# Side-chain swaps in a minibinder against a DUF4369 protein

The target was the DUF4369 domain-containing protein from a Weeksellaceae bacterium.

Target sequence: MLKQLYIFLFSMALFTASAQKMEADGFILSISDVKSEKYKTEFFGRVQNITEHTGTYRIQKGGRQIATQKFTLMNMDGSPTLNFRTAQDTGNTLSYQPETKTFDFAGENHKARNTSNTENLILSGLLVYAKYLENNGE

Starting binder: DDEEEYRLTVEYYELLSLPVYHMRQLEASSDRRERASSKARIAEGMVKAKVVFDKIQAIQAAKAAQ

This is the structural model for those sequences.
Amino acid sequence: MLKQLYIFLFSMALFTASAQKMEADGFILSISDVKSEKYKTEFFGRVQNITEHTGTYRIQKGGRQIATQKFTLMNMDGSPTLNFRTAQDTGNTLSYQPETKTFDFAGENHKARNTSNTENLILSGLLVYAKYLENNGE
Amino acid sequence: DDEEEYRLTVEYYELLSLPVYHMRQLEASSDRRERASSKARIAEGMVKAKVVFDKIQAIQAAKAAQ
């Protein structure tokens, strides 16, 4: 009983206390409060199976916070998309290609830096988005 | 046409991700302004997704007629 409770509390602490980070190309990128859920939807008479991960992203560079908002990684029937919201409730959506480990975004194909787990996949997409913001006046 | 169907399928799932996100927001929100915004985003996204869905269906129907 006590051993099982210890394992449960340890797992909860790792999940809730862990903020995943990536430092790349002068950016400090992080995600926090990551939650995961599976559910189904139906559109146009077809059922989709969805695995969804949501949380908060943060982009920093040079000691300044560039952006912080909500993200959604949505895997719909094996077709993952990653959305980073903006303050104006408009987001940028990246389509992830698992076979090539690349994101399709802004008319270009971008190699994912690290796909070793879900959190690193999200951070890899965030790097693509952060570079986009920098090139377009952030 | 197989390459086109694949591209449209990727686009379809990308377009659907936003309506699904906003439907989830509706389940969690009681704020009237957020709900109105979410409903508008769903309607907008569904219109766009339907256009792509119909294109995919047309390709699939043409293949079935061969």

All structures and binding changes were computed by a model, not measured.

## The acidic patch and the flanks of the interface

Design 1 combined R24M and F53Y. According to the prediction, these swaps made the binder far worse at holding the target than the starting sequence, the first incumbent. In binder helix 1, Arg24 had formed salt bridges with target Glu37 and Glu52 and rested against Tyr39. In helix 2, Phe53 had lain against target Phe44 and Arg46. The variant could not be placed reliably. Neutral methionine cannot form salt bridges, but either swap could have been responsible.

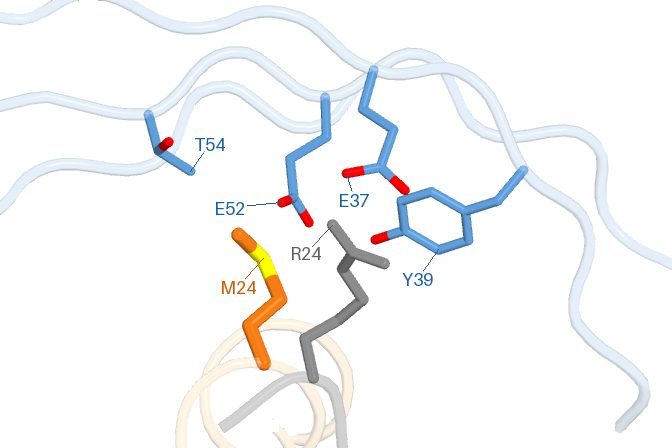
R24M laid onto the earlier pose, with the old side chain gray, the new one orange, and target Glu37, Tyr39 and Glu52 blue. In every panel, a dashed line is a polar contact in that particular model; a bond that most other predictions lack is treated as absent in the text.

Design 2 made the swap R41Y in helix 2. It was expected to strengthen the complex, and this design became the incumbent. Arg41 had grazed target Gln88, Asp89 and Thr90, whereas Tyr41 only brushed Asp89. The pose shifted, bringing binder Tyr21 against target Ala87 and breaking the hydrogen bond from binder Gln60 to target Arg46. The tyrosine's own contact did not explain the gain, which may have been indirect.

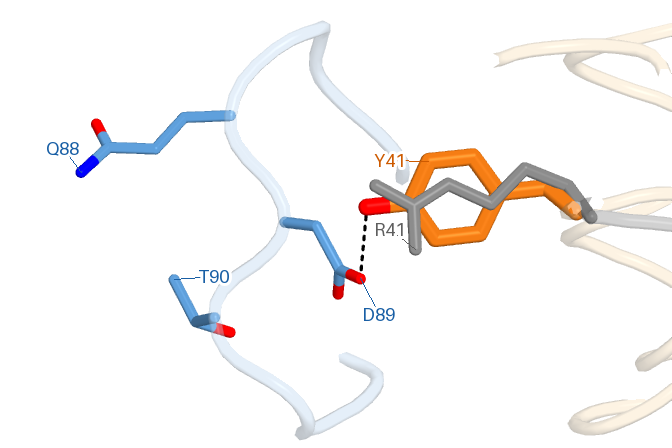
R41Y beside target Gln88, Asp89 and Thr90.

Carrying E14M and K50Y, design 3 formed a modelled interaction far weaker than the incumbent's. Binder Glu14 had touched target Thr93 and hydrogen-bonded to Ser95, while binder Lys50 had leaned on target Phe44. No dependable pose emerged. Losing the carboxylate's hydrogen bond could have mattered, as could replacing a flexible lysine with a broad ring.

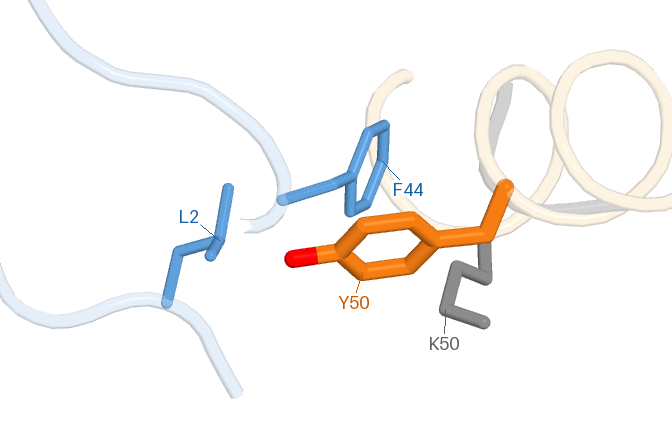
K50Y laid onto the earlier pose, near target Leu2 and Phe44.

Design 4, with T9V and R24W, was predicted to underperform the incumbent by a wide margin. Binder Thr9 had sat against target Pro80, and valine is similar in shape but lacks the hydroxyl. Tryptophan was the more drastic change, removing the charge that paired with target Glu37 and Glu52. That made R24W the likelier cause, although the swaps were not separated and the pose was uncertain.

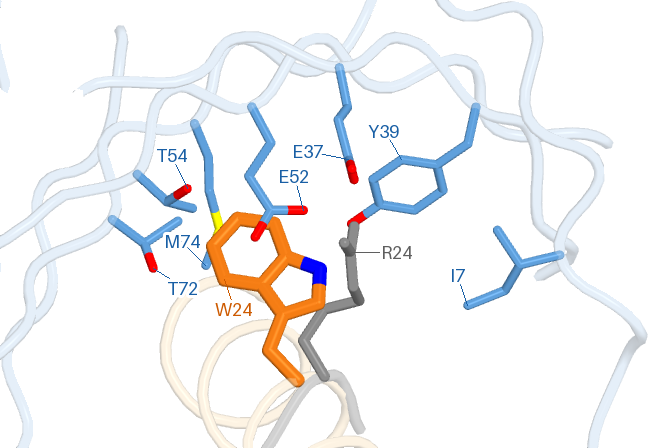
R24W laid onto the earlier pose, among target Glu37, Tyr39, Glu52 and Met74.

## The middle of helix 1 and the target's strands

Design 5 evaluated V20M. This binder was computed to bind more weakly than the incumbent. Val20 had nestled among target Phe43, Ile50 and Met74. The longer methionine kept Phe43 and Met74, lost Ile50, and reached target Tyr39, Thr41 and Met76. The pose shifted, with new contacts at target Thr81 and Arg85 but losses at Thr93 and Ala87. Compact valine probably let the helix sit better, even though methionine reached farther.

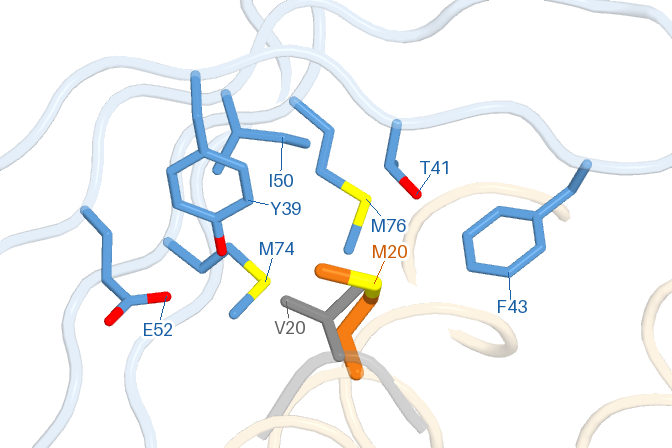
V20M among target Tyr39, Phe43, Ile50, Met74 and Met76.

Design 6 paired L18D with A49Y. According to the prediction, the pair worsened the binder's hold. Binder Leu18 had rested on target Arg85, and Asp18 formed a salt bridge with it instead. In helix 2, Tyr49 kept alanine's contact with target Phe44 and added Phe43. However, binder Tyr12 lost target Phe44, and binder Tyr21 lost target Ala87. The new ring may have displaced Tyr12, or the salt bridge may not have repaid the cost of stripping water from aspartate.

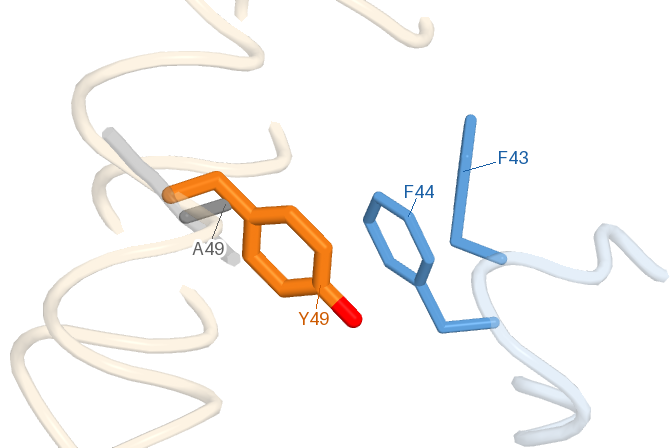
A49Y beside target Phe43 and Phe44.

Design 7 introduced S17M, which was expected to leave the strength of the complex about unchanged. Binder Ser17 had touched target Met74 and Asn83 and hydrogen-bonded to Arg85. Methionine lay against those residues and Thr72, without the hydrogen bond, while binder Tyr21 moved from target Ala87 to Gln88. Added packing plausibly offset the lost polar bond. The incumbent kept its serine.

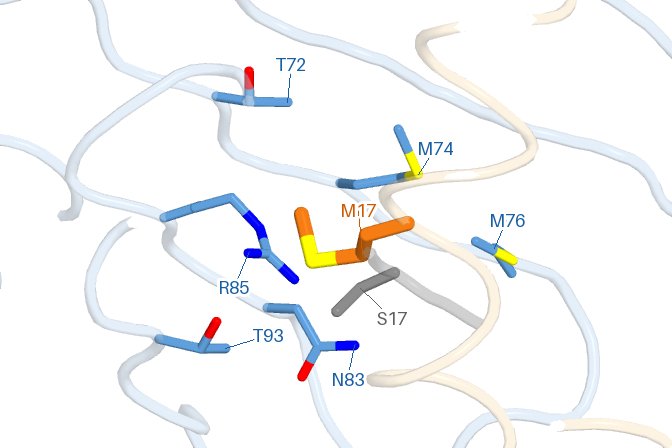
S17M among target Thr72, Met74, Asn83 and Arg85.

Carrying V20D, design 8 formed a far weaker predicted interaction than the incumbent. The binder adopted a different pose, in which Asp20 left valine's target partners Ile50 and Met74, touched Phe43 and Phe44, and formed a salt bridge with Arg46. Burying a carboxylate among nonpolar side chains is costly, which probably drove the rearrangement.

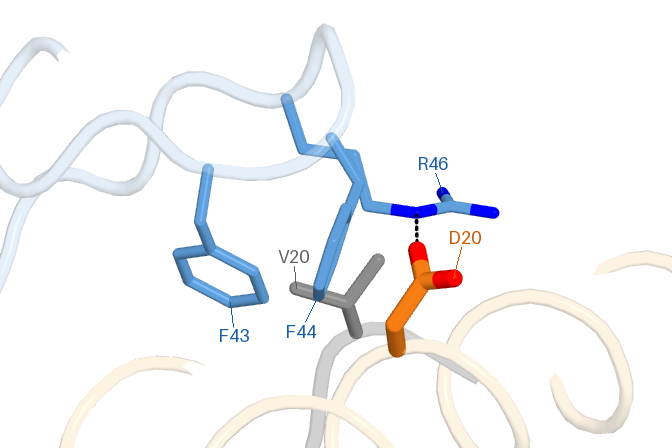
V20D with the old binder laid onto the new pose, near target Phe43, Phe44 and Arg46.

## Around the target's Phe44

Design 9, with F53Y alone, was predicted to fall far short of the incumbent. Binder Phe53 had lain against target Phe44 and Arg46, but Tyr53 found no lasting partner. The pose shifted, and contacts with target Ile50, Ala87 and Thr93 disappeared. Since tyrosine differs only by a hydroxyl, the site apparently lacked either room or a hydrogen-bonding partner for that group.

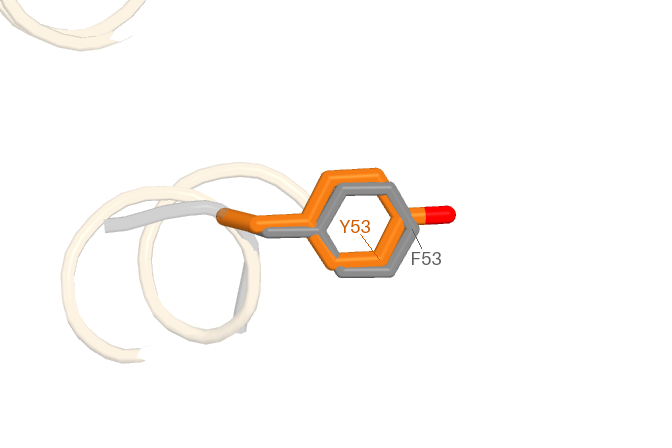
F53Y with the old binder laid onto the new pose and no target residue near enough to draw.

Design 10 evaluated Y12F with F53A. This binder was expected to bind more weakly than the incumbent. Binder Phe12 preserved the tyrosine's contact with target Phe44, whereas Ala53 no longer engaged target Phe44 or Arg46. The missing ring was therefore the likelier cause. The penalty was smaller than for F53Y, suggesting that a gap here was easier to tolerate than an ill-fitting hydroxyl.

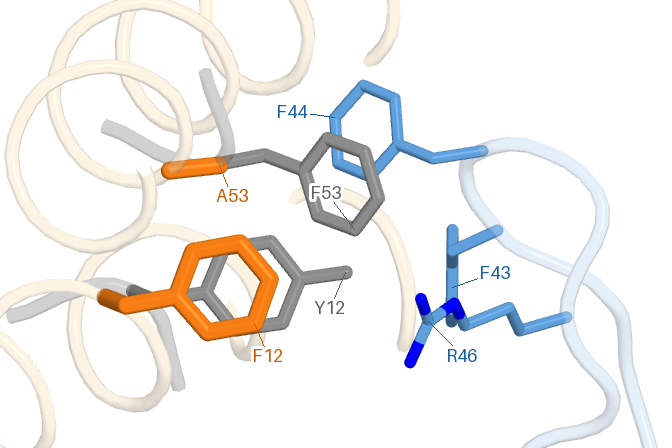
Y12F and F53A around target Phe43, Phe44 and Arg46.

Design 11 introduced K50W. According to the prediction, it made the binder much worse at holding the target. Binder Lys50 had lain against target Phe44, and the variant had no trustworthy placement. Lysine's slender hydrocarbon stem can adapt to an aromatic face, whereas a rigid indole may have crowded it. Crowding would also fit design 3, which included K50Y.

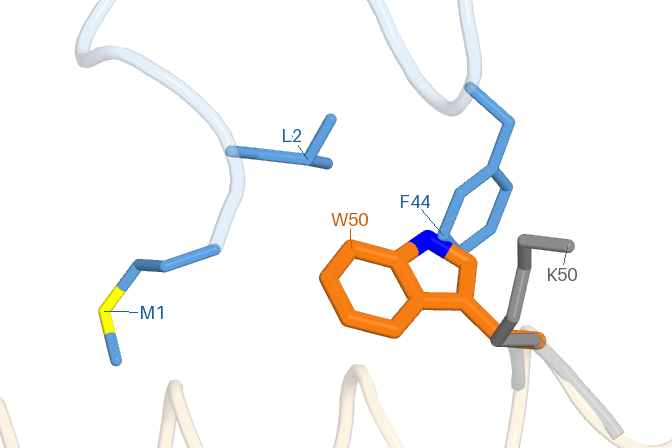
K50W laid onto the earlier pose, near target Met1, Leu2 and Phe44.

## The target's loops and arginines

Design 12 combined Y6E with the reversion Y41R. Together they were expected to weaken the complex greatly. Binder Tyr6 had covered target Pro80, a favorable pairing of rings, but neither Glu6 nor Arg41 made a persistent contact. The pose shifted, giving up target Thr93 and Ala87. The reversion undid an earlier gain, yet the larger size of this loss suggested that removing Tyr6 also mattered.

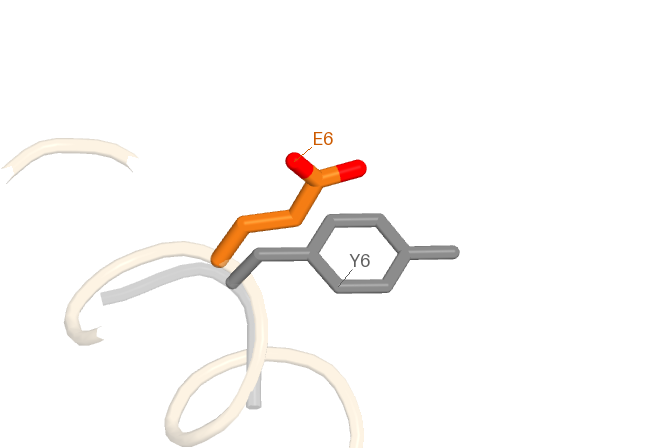
Y6E with the old binder laid onto the new pose and no target residue within drawing range.

Carrying V10N, design 13 formed a computed interaction far weaker than the incumbent's. Val10, early in binder helix 1, had fitted against the target loop at Pro80 and Thr81. The model could not settle on a pose for the variant. Asparagine's polar amide prefers water or hydrogen-bonding partners, so it probably substituted poorly for this nonpolar contact.

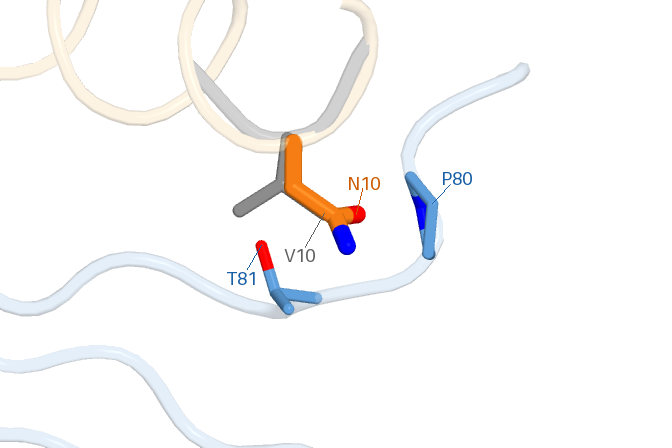
V10N laid onto the earlier pose, beside target Pro80 and Thr81.

Design 14, with S17D and Q60E, was predicted to underperform the incumbent severely. Binder Ser17 had hydrogen-bonded to target Arg85, and binder Gln60 had only skimmed target Arg46. Although both new acids might have paired with these arginines, no reliable pose resulted. Position 17 had tolerated methionine and adjoined target Met74, so a partly buried charge there was a plausible but unproven cause.

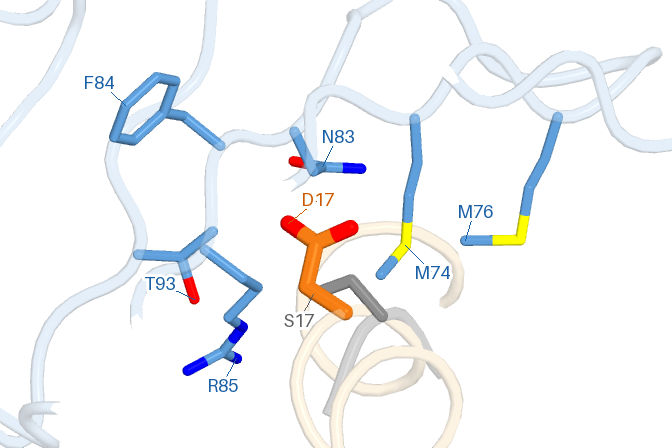
S17D laid onto the earlier pose, among target Met74, Met76, Asn83 and Arg85.

Design 15 evaluated Y41F and Q57Y. This binder was modelled to bind about as strongly as the incumbent, and neither swap was kept. Binder Phe41 lost the faint contact with target Asp89, and binder Tyr57 replaced glutamine's hydrogen bond to target Arg46 with a glancing touch. Unless opposing effects cancelled, neither the Tyr41 hydroxyl nor that hydrogen bond contributed much.

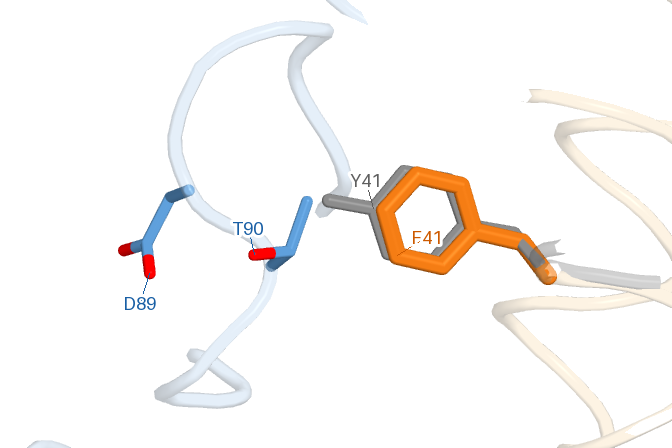
Y41F near target Asp89 and Thr90.

## Helix 1 from position 19 to 24

Design 16 introduced R24I. According to the prediction, the binder became far worse at holding the target. Short, uncharged isoleucine could not reproduce arginine's salt bridges to target Glu37 and Glu52, and the pose was left unresolved. This swap isolated position 24 and, together with designs 1 and 4, supported the inference that the acidic patch needed a positive partner.

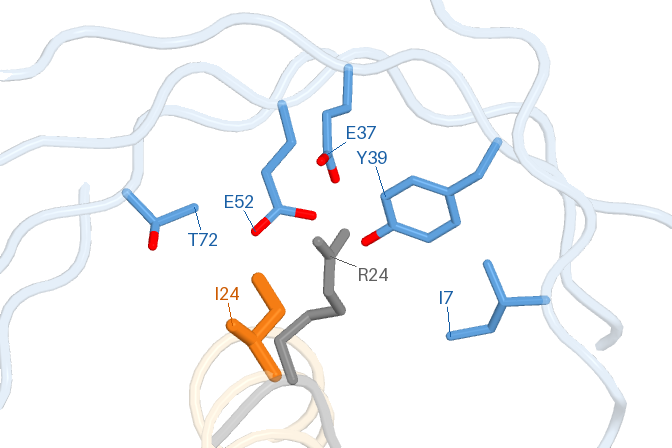
R24I laid onto the earlier pose, near target Glu37, Tyr39 and Glu52.

Design 17 combined P19I and M23Q. The pair was expected to strengthen the complex, and this design became the incumbent. Binder Pro19 had made no consistent contact, whereas Ile19 settled against target Phe43. A turn along the helix, Met23 had rested on that ring, which Gln23 only grazed. Binder Tyr21 also lost target Ala87. Isoleucine may have taken over the hydrophobic contact while restoring a helical backbone hydrogen bond that proline cannot donate, but neither swap was tested alone.

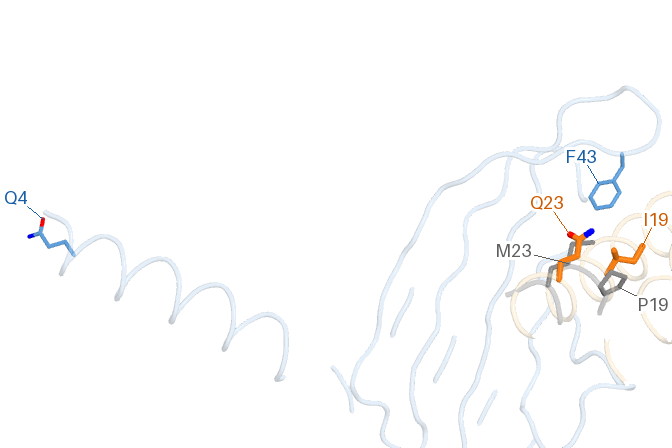
P19I and M23Q near target Gln4 and Phe43.

Carrying Y21F, design 18 formed a predicted interaction that roughly matched the new incumbent's. Binder Tyr21 had lain against target Thr72 and Arg85. Phenylalanine retained these and added Thr86, Ala87 and Thr90. The hydroxyl seemed dispensable, but the broader contact brought no clear benefit, and the swap was not retained.

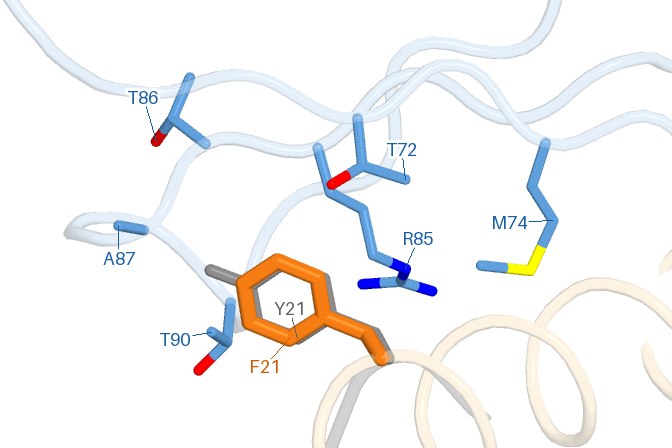
Y21F among target Thr72, Arg85, Thr86, Ala87 and Thr90.

## The whole interface

Design 17 was the best overall. It carried P19I, M23Q and R41Y and was predicted to bind far better than the starting binder.

Final binder: DDEEEYRLTVEYYELLSLIVYHQRQLEASSDRRERASSKAYIAEGMVKAKVVFDKIQAIQAAKAAQ

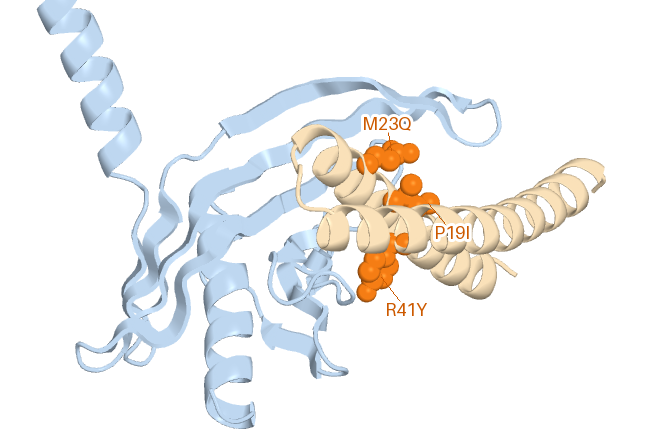
The final complex, with the target pale blue, the binder pale orange, and the side chains changed by P19I, M23Q and R41Y as orange spheres.

The predictions favored a binder that covers the target's hydrophobic strand residues closely. On helix 1, this meant compact, nonpolar Val20 against target Phe43, Ile50 and Met74, supported by binder Leu16 and Ile19. Around target Phe44, they favored binder Phe53, slender Lys50 and probably a small residue at position 49.

At the margins, they favored positively charged Arg24 facing target Glu37 and Glu52, and nonpolar Val10, probably with aromatic Tyr6, against target Pro80. An aromatic residue at binder position 41 helped, as did Ile19 and Gln23 together. Binder position 17 accepted serine or methionine, and position 21 tyrosine or phenylalanine.

The binder changes to avoid were removing the charge at 24, adding length or negative charge at 20, placing a polar amide at 10 or a bulky ring at 50, and adding a hydroxyl at 53. Extra contacts or a new salt bridge did not by themselves signal stronger predicted binding.